A histidine on a helix is the most distinctive residue of this site on MntR, a bacterial transcriptional regulator. Its ring can both form hydrogen bonds and lie against nonpolar side chains, giving a binder two ways to engage it.

The target sequence is: MRESGEDYLEAILTLEHEHKAVRLTDIALHLGVTKPSVNRAMKVLQADGYIHQESYGTIELTPKGRLKAAQVFRRHTVLTTFLSSILGVDSETAEAEACRMEHVLSSDTMERLSAFVENSKTQP

The binder is an antibody Fv, which starts as: VH: EVQLVESGGGLVKPGGSLKLSCAASGFTFSSYWMSWVRQTPEKRLELVAHISKDGSYTYYPDTVKGRFTISRDNAKNTLYLQMSSLKSEDTAMYYCTRFDFRSPEKSYWGQGTTLTVSS VL: DIVMTQSHKFMSTSVGDRVSITCKASQDILSFLAWYQQRPGQSPKLLIYSYFARHTGVPDRFTGSGSGTDFTFTISSVQAEDLAVYYCQQYGKAPLTFGGGTKLEIK

Predicted structure:
């Protein structure tokens, strides 16, 4: 999956917690992108089995899509925890840097970092 | 620094109405979804209303739908809950809450205000 | 709506003991679980989010584990100030729902 595809899945999951129905316009506003760009991304994600596009333009995550989006969320949480709670980086900077880092790390590196973070004591 | 201060609770007879307020400070109020969560005398917690940043989307559970209205005034940094047709089962401590689904660590609860519905 | 079940309404323990509180979701909520502490007379305070991550300032004696539908909150060495009601809360699917709470009694 491309980096932008992960951003779309994360946006959809976020919007599902805020909205009962997720529409293309909601995704466009959330990500700061055009509606045609969202529409193209949704067609790719649907073809890959990550989403269903329902009547009236609503978007739903498939079980496969929900698992992938949750993995992206978890990567962000792990990285933010590492930067802020273990390294002492201020929370705003930690969040911004975590967003950049989560797209470049391999699955193996992320798994190792997750294990380290989960077993480490956090600073008080 | 972040403060959520609820007010407007009190004693109301069944069928009555009451409006709760929550004064927010220490953060950019208009940037967050806001909620009302109540705690019953049995210590159960229940979401009773949820509102988007600009107020364009609201959610209510069936137990209060049609009777409660959440609203916000972003210019005054204030969240409201208008309650009508009150029932004894609405007796609870009402909390103003900020919960961020993407960053739950940025969540905050006020001190609460008590509503008692009794004859 | 997703029902969150805490099987024990009360638990009694002594200072220095290890205690574990469980929470079960009626549907898979992946990792989207939070734990709150409510001391007498106070509002709920976030302790743990994303099932394992401690909120700022939370002592490391508080830990969370689990995933999917079964979650555990553990206090490794109970302190007197840990007298409180503990709630789990899911945020995997709207609307937010809470467990019924587990009151921890010390002594």

Residues are numbered sequentially along each chain, not by an antibody scheme. Binder residues are marked heavy or light, and all others belong to MntR. Every structure here is predicted, and every binding outcome is computed from those models rather than measured. Each variant is made from, and compared with, the best design so far, called the baseline.

## Variant 1: heavy W33K

Here's what heavy W33K does to this binder: it leaves predicted affinity about unchanged. In CDR-H1, heavy Trp33 hydrogen-bonds to Glu18 and rests against both Glu18 and His19. Lysine gives up His19 but stays against Glu18 and forms a salt bridge with it.

An exposed charge pair must compete with water, so it may be worth no more than the ring contacts it replaces. The starting design remains the baseline.

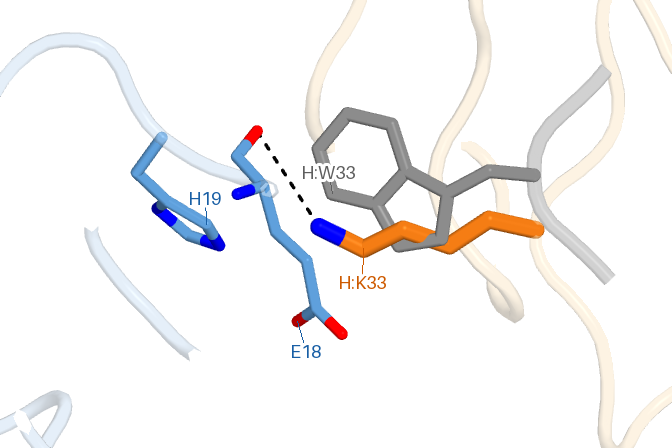
Heavy W33K is shown with Glu18 and His19, with the old side chain in gray, the new one in orange and target residues in blue. The close-ups each come from a single predicted structure, whose polar contacts are dashed; some don't hold up in repeat predictions, and the text doesn't count them.

## Variant 2: heavy W33G/light G92L

Following heavy W33G/light G92L, this binder is predicted to bind the target more strongly. Glycine at heavy 33 loses the tryptophan's contacts and only grazes Glu18. In CDR-L3, light Leu92 makes the same backbone hydrogen bond to His17 that glycine did. Among other shifts, light Leu30 gains contact with Leu67, while light Ala94 leaves His17.

The contacts at the edited positions do not explain the gain. Adding or removing glycine changes a loop's flexibility, which may matter, but neither edit is tested alone. Both pass into the new baseline.

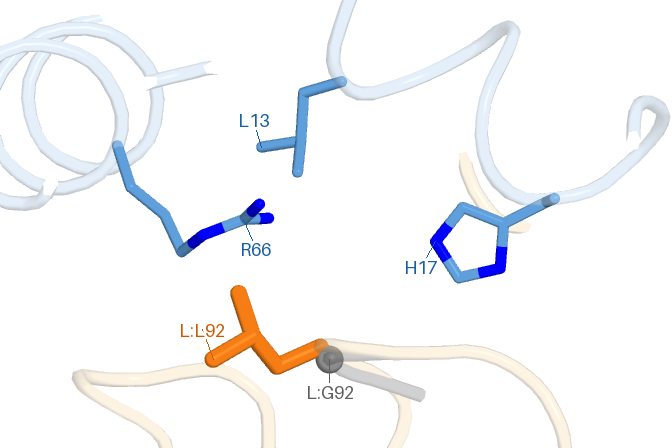
Light G92L is shown with Leu13, His17 and Arg66 of the target.

## Variant 3: heavy R102Y

Here is the call for heavy R102Y: predicted binding is down. Heavy Arg102, in CDR-H3, forms a salt bridge with Glu10 and lies against Phe73. Tyrosine touches both residues and adds hydrogen bonds to His76 and Glu95, but it has no charge.

With Glu10 and Glu95 close by, this patch probably suits a positive side chain better than a neutral one, even one with more partners. The baseline keeps arginine.

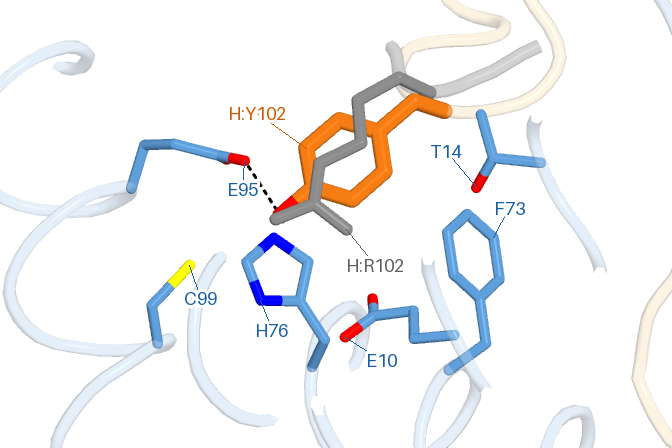
Heavy R102Y is shown among Glu10, Thr14, Phe73, His76, Glu95 and Cys99 of the target.

## Variant 4: heavy F101L

With heavy F101L, modelled binding comes out about equal to the baseline. Heavy Phe101 in CDR-H3 covers a patch formed by Leu13, Thr14, His17 and Phe73, and leucine reaches the same residues.

This suggests that a sizeable hydrophobic side chain is enough here, with or without an aromatic ring. As there is no clear gain, phenylalanine stays.

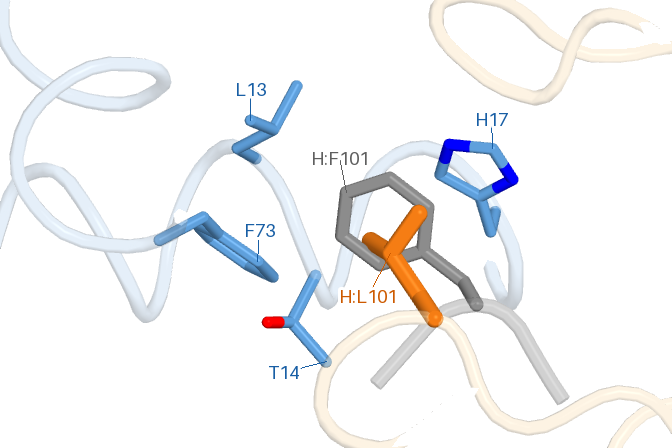
Heavy F101L is shown with Leu13, Thr14, His17 and Phe73 of the target.

## Variant 5: light F52V

Here's what light F52V does to this binder: it lowers predicted affinity. Light Phe52, in CDR-L2, spreads across Thr77, Val78, Glu118 and Lys121. Valine only brushes the last two.

Both side chains are hydrophobic, so the likely problem is reach: a short, branched group cannot cover the surface that the ring spans. The edit is dropped.

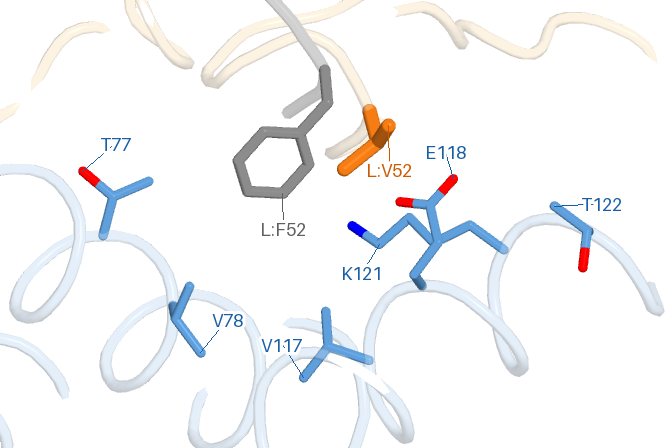
Light F52V is shown with Thr77, Val78, Val117, Glu118, Lys121 and Thr122 of the target.

## Variant 6: heavy K106L

Following heavy K106L, the binder is expected to hold the target more weakly. Neither the baseline's lysine nor the new leucine makes a lasting target contact from this CDR-H3 position, so direct contacts do not explain the loss.

Heavy Lys106 does pair with Glu95 in the starting design, and its charge may still help at a distance. Lysine is retained.

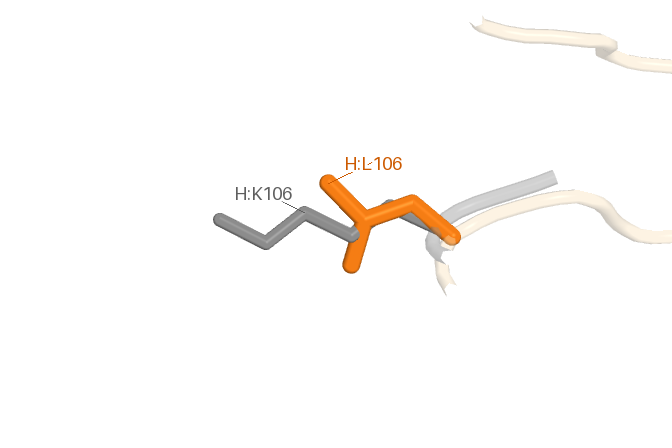
Heavy K106L is shown with no target residue close enough to be drawn.

## Variant 7: light S50D

The call for light S50D is that computed binding is down. Light Ser50 in CDR-L2 makes only glancing contact with Thr77, whereas aspartate forms a salt bridge with Arg74. Nearby, however, light Phe52 loses Thr77 and light Arg54 no longer rests on Lys121.

The cost of stripping water from a carboxylate, together with disturbed packing, may outweigh the new charge pair. Serine stays in the baseline.

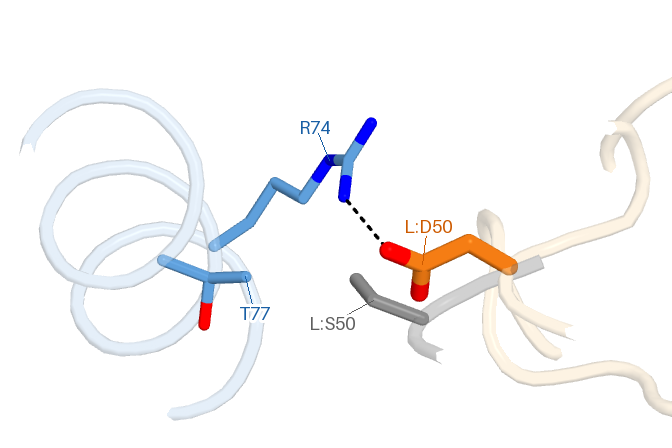
Light S50D is shown beside Arg74 and Thr77 of the target.

## Variant 8: heavy F101V/light F32N

With heavy F101V/light F32N, predicted binding comes out weaker than for the baseline. Heavy Val101 keeps His17 and Phe73 but no longer reaches Leu13 or Thr14. In CDR-L1, light Phe32 sits against Leu13, Ala70 and Phe73, while asparagine merely skims the latter two.

Both edits thin the hydrophobic cover over Leu13 and Phe73, a plausible cause of the loss, though their shares cannot be separated. Neither is carried forward.

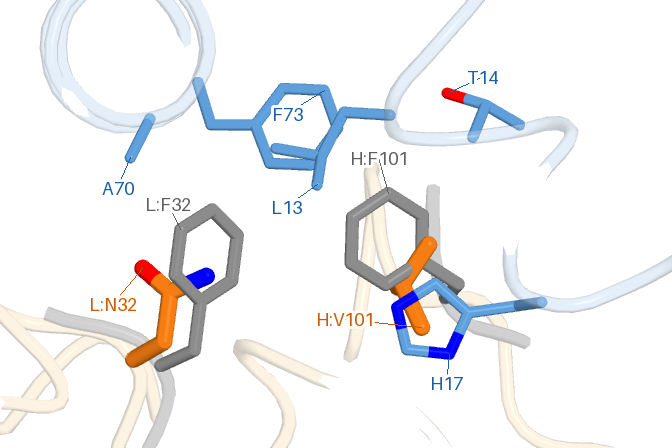
Heavy F101V/light F32N is shown with Leu13, Thr14, His17, Ala70 and Phe73 of the target.

## Variant 9: heavy I51H

Here's what heavy I51H does: it keeps modelled affinity about the same. Heavy Ile51 in CDR-H2 has only a marginal contact with Glu18, and histidine has no consistent partner on the target.

A position so little involved probably has little binding to lose. The baseline is unchanged.

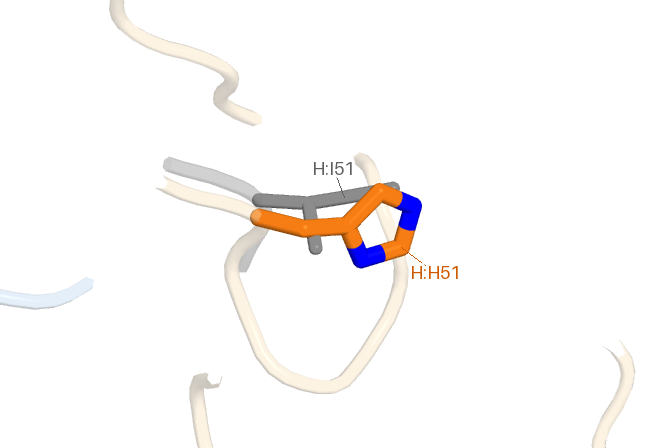
Heavy I51H is shown with no target residue near enough to appear.

## Variant 10: light A53S

Following light A53S, this binder is predicted to bind more weakly. Light Ala53 in CDR-L2 lies just within reach of Thr77 and Thr81. Serine keeps these faint contacts and adds another with Lys121, while neighbouring light Phe52 trades Thr77 for Val117.

The new hydroxyl finds no hydrogen bond on the target, which may be a cost, but the contacts give no clear explanation. Alanine stays.

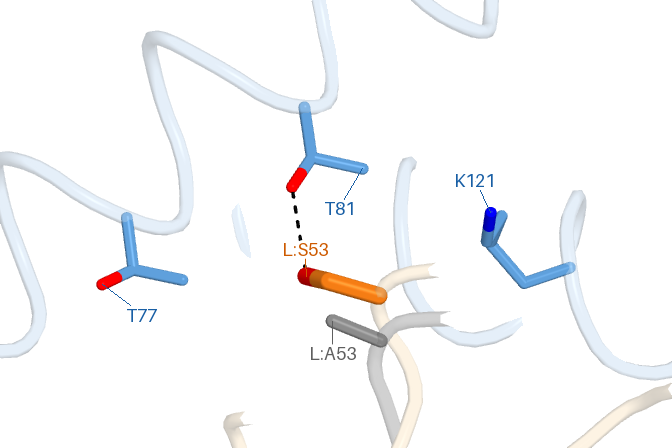
Light A53S is shown with Thr77, Thr81 and Lys121 of the target.

## Variant 11: light S31Q

Here is the call for light S31Q: predicted binding is up. Light Ser31 in CDR-L1 scarcely reaches Arg74. Glutamine lies against Ala70 and hydrogen-bonds to its backbone, although light Arg54 loses its contacts with Lys121.

The longer side chain appears to carry a polar group across a gap that serine cannot bridge. The edit joins the baseline.

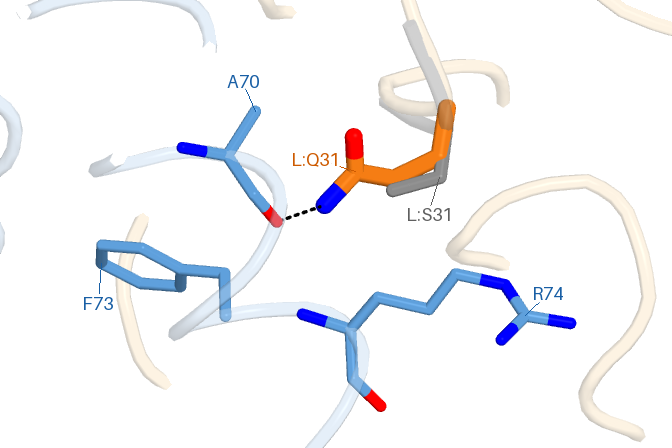
Light S31Q is shown with Ala70, Phe73 and Arg74 of the target.

## Variant 12: light L96Y

With light L96Y, computed binding comes out about level with the baseline. Light Leu96 in CDR-L3 has no persistent target contact, whereas tyrosine touches His17 and hydrogen-bonds to it. Meanwhile, heavy His50 loses its hydrogen bond to Glu18.

The gain and loss may cancel, which is why an edit must be read across the whole interface. Leucine is retained.

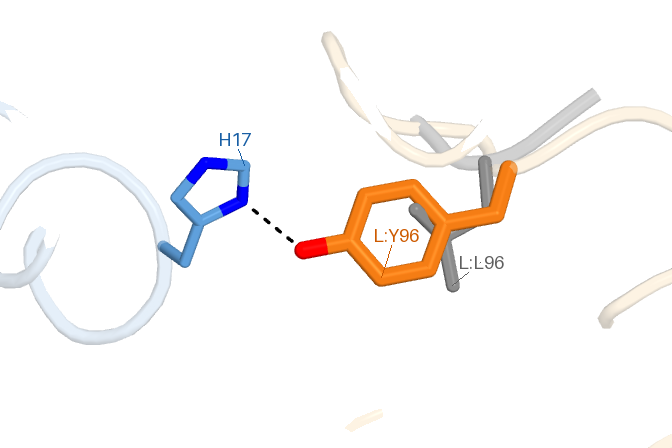
Light L96Y is shown beside His17 of the target.

## Variant 13: heavy P104F

Here's what heavy P104F does to this binder: it leaves expected affinity about where it was. Neither proline nor phenylalanine at this CDR-H3 position settles against the target, so the added hydrophobic surface seems to go unused.

Contacts appear elsewhere, including a salt bridge from heavy Lys106 to Glu95, but bring no clear benefit. The baseline keeps proline.

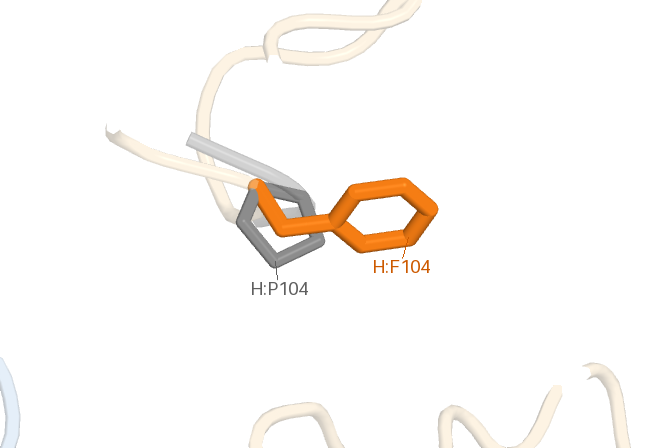
Heavy P104F is shown with no target residue within drawing range.

## Variant 14: light L30Y

Following light L30Y, this binder is predicted to bind the target more strongly. In the baseline, light Leu30 of CDR-L1 rests only on Ala70. Tyrosine extends along the helix to cover Arg66 and Leu67 as well. Light Gln31 also gains contact with Arg74, and light Ser50 with Thr77.

The broad ring probably fits this stretch of helix better than leucine does. The edit is kept.

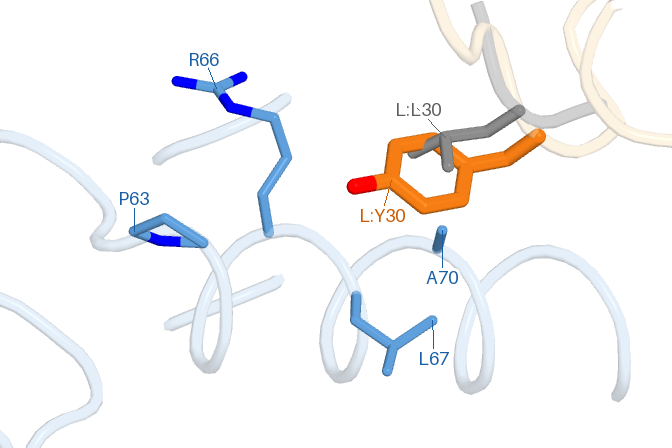
Light L30Y is shown with Pro63, Arg66, Leu67 and Ala70 of the target.

## What the predictions favor

The best design overall carries heavy W33G/light L30Y/light S31Q/light G92L, and its predicted binding is far better than that of the start.

Its sequence is: VH: EVQLVESGGGLVKPGGSLKLSCAASGFTFSSYGMSWVRQTPEKRLELVAHISKDGSYTYYPDTVKGRFTISRDNAKNTLYLQMSSLKSEDTAMYYCTRFDFRSPEKSYWGQGTTLTVSS VL: DIVMTQSHKFMSTSVGDRVSITCKASQDIYQFLAWYQQRPGQSPKLLIYSYFARHTGVPDRFTGSGSGTDFTFTISSVQAEDLAVYYCQQYLKAPLTFGGGTKLEIK

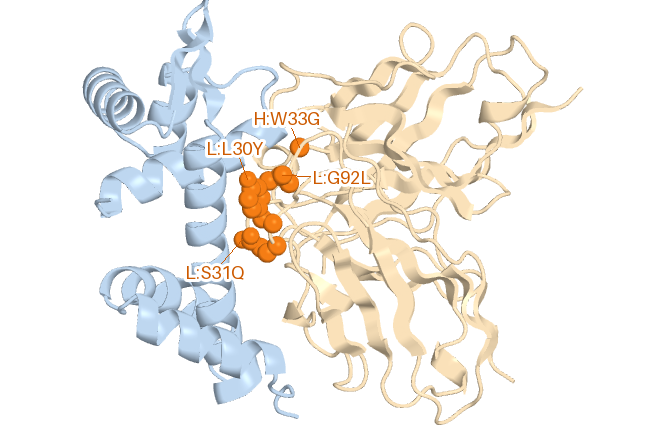
The whole final complex is shown with the target in pale blue, the binder in pale orange and the side chains that differ from the start as orange spheres.

The predictions favor hydrophobic cover over Leu13 and Phe73, supplied by light Phe32 and by phenylalanine or leucine at heavy 101. They also favor broad rings at light 30 and light 52, glutamine at light 31 to reach the backbone of Ala70, and positive side chains at heavy 102 and heavy 106 near the target's glutamates. Light Tyr51, never varied, hydrogen-bonds to Arg74 and Glu118, and the backbone of light 92 holds His17. Glycine at heavy 33 and leucine at light 92 are supported only as a pair.

The models argue against shrinking light Phe52, shrinking heavy Phe101 and light Phe32 together, or removing either positive charge from CDR-H3. In CDR-L2, they prefer serine to aspartate at light 50 and alanine to serine at light 53. On this surface, a new polar contact is unlikely to improve predicted binding if it costs hydrophobic packing or a well-placed charge.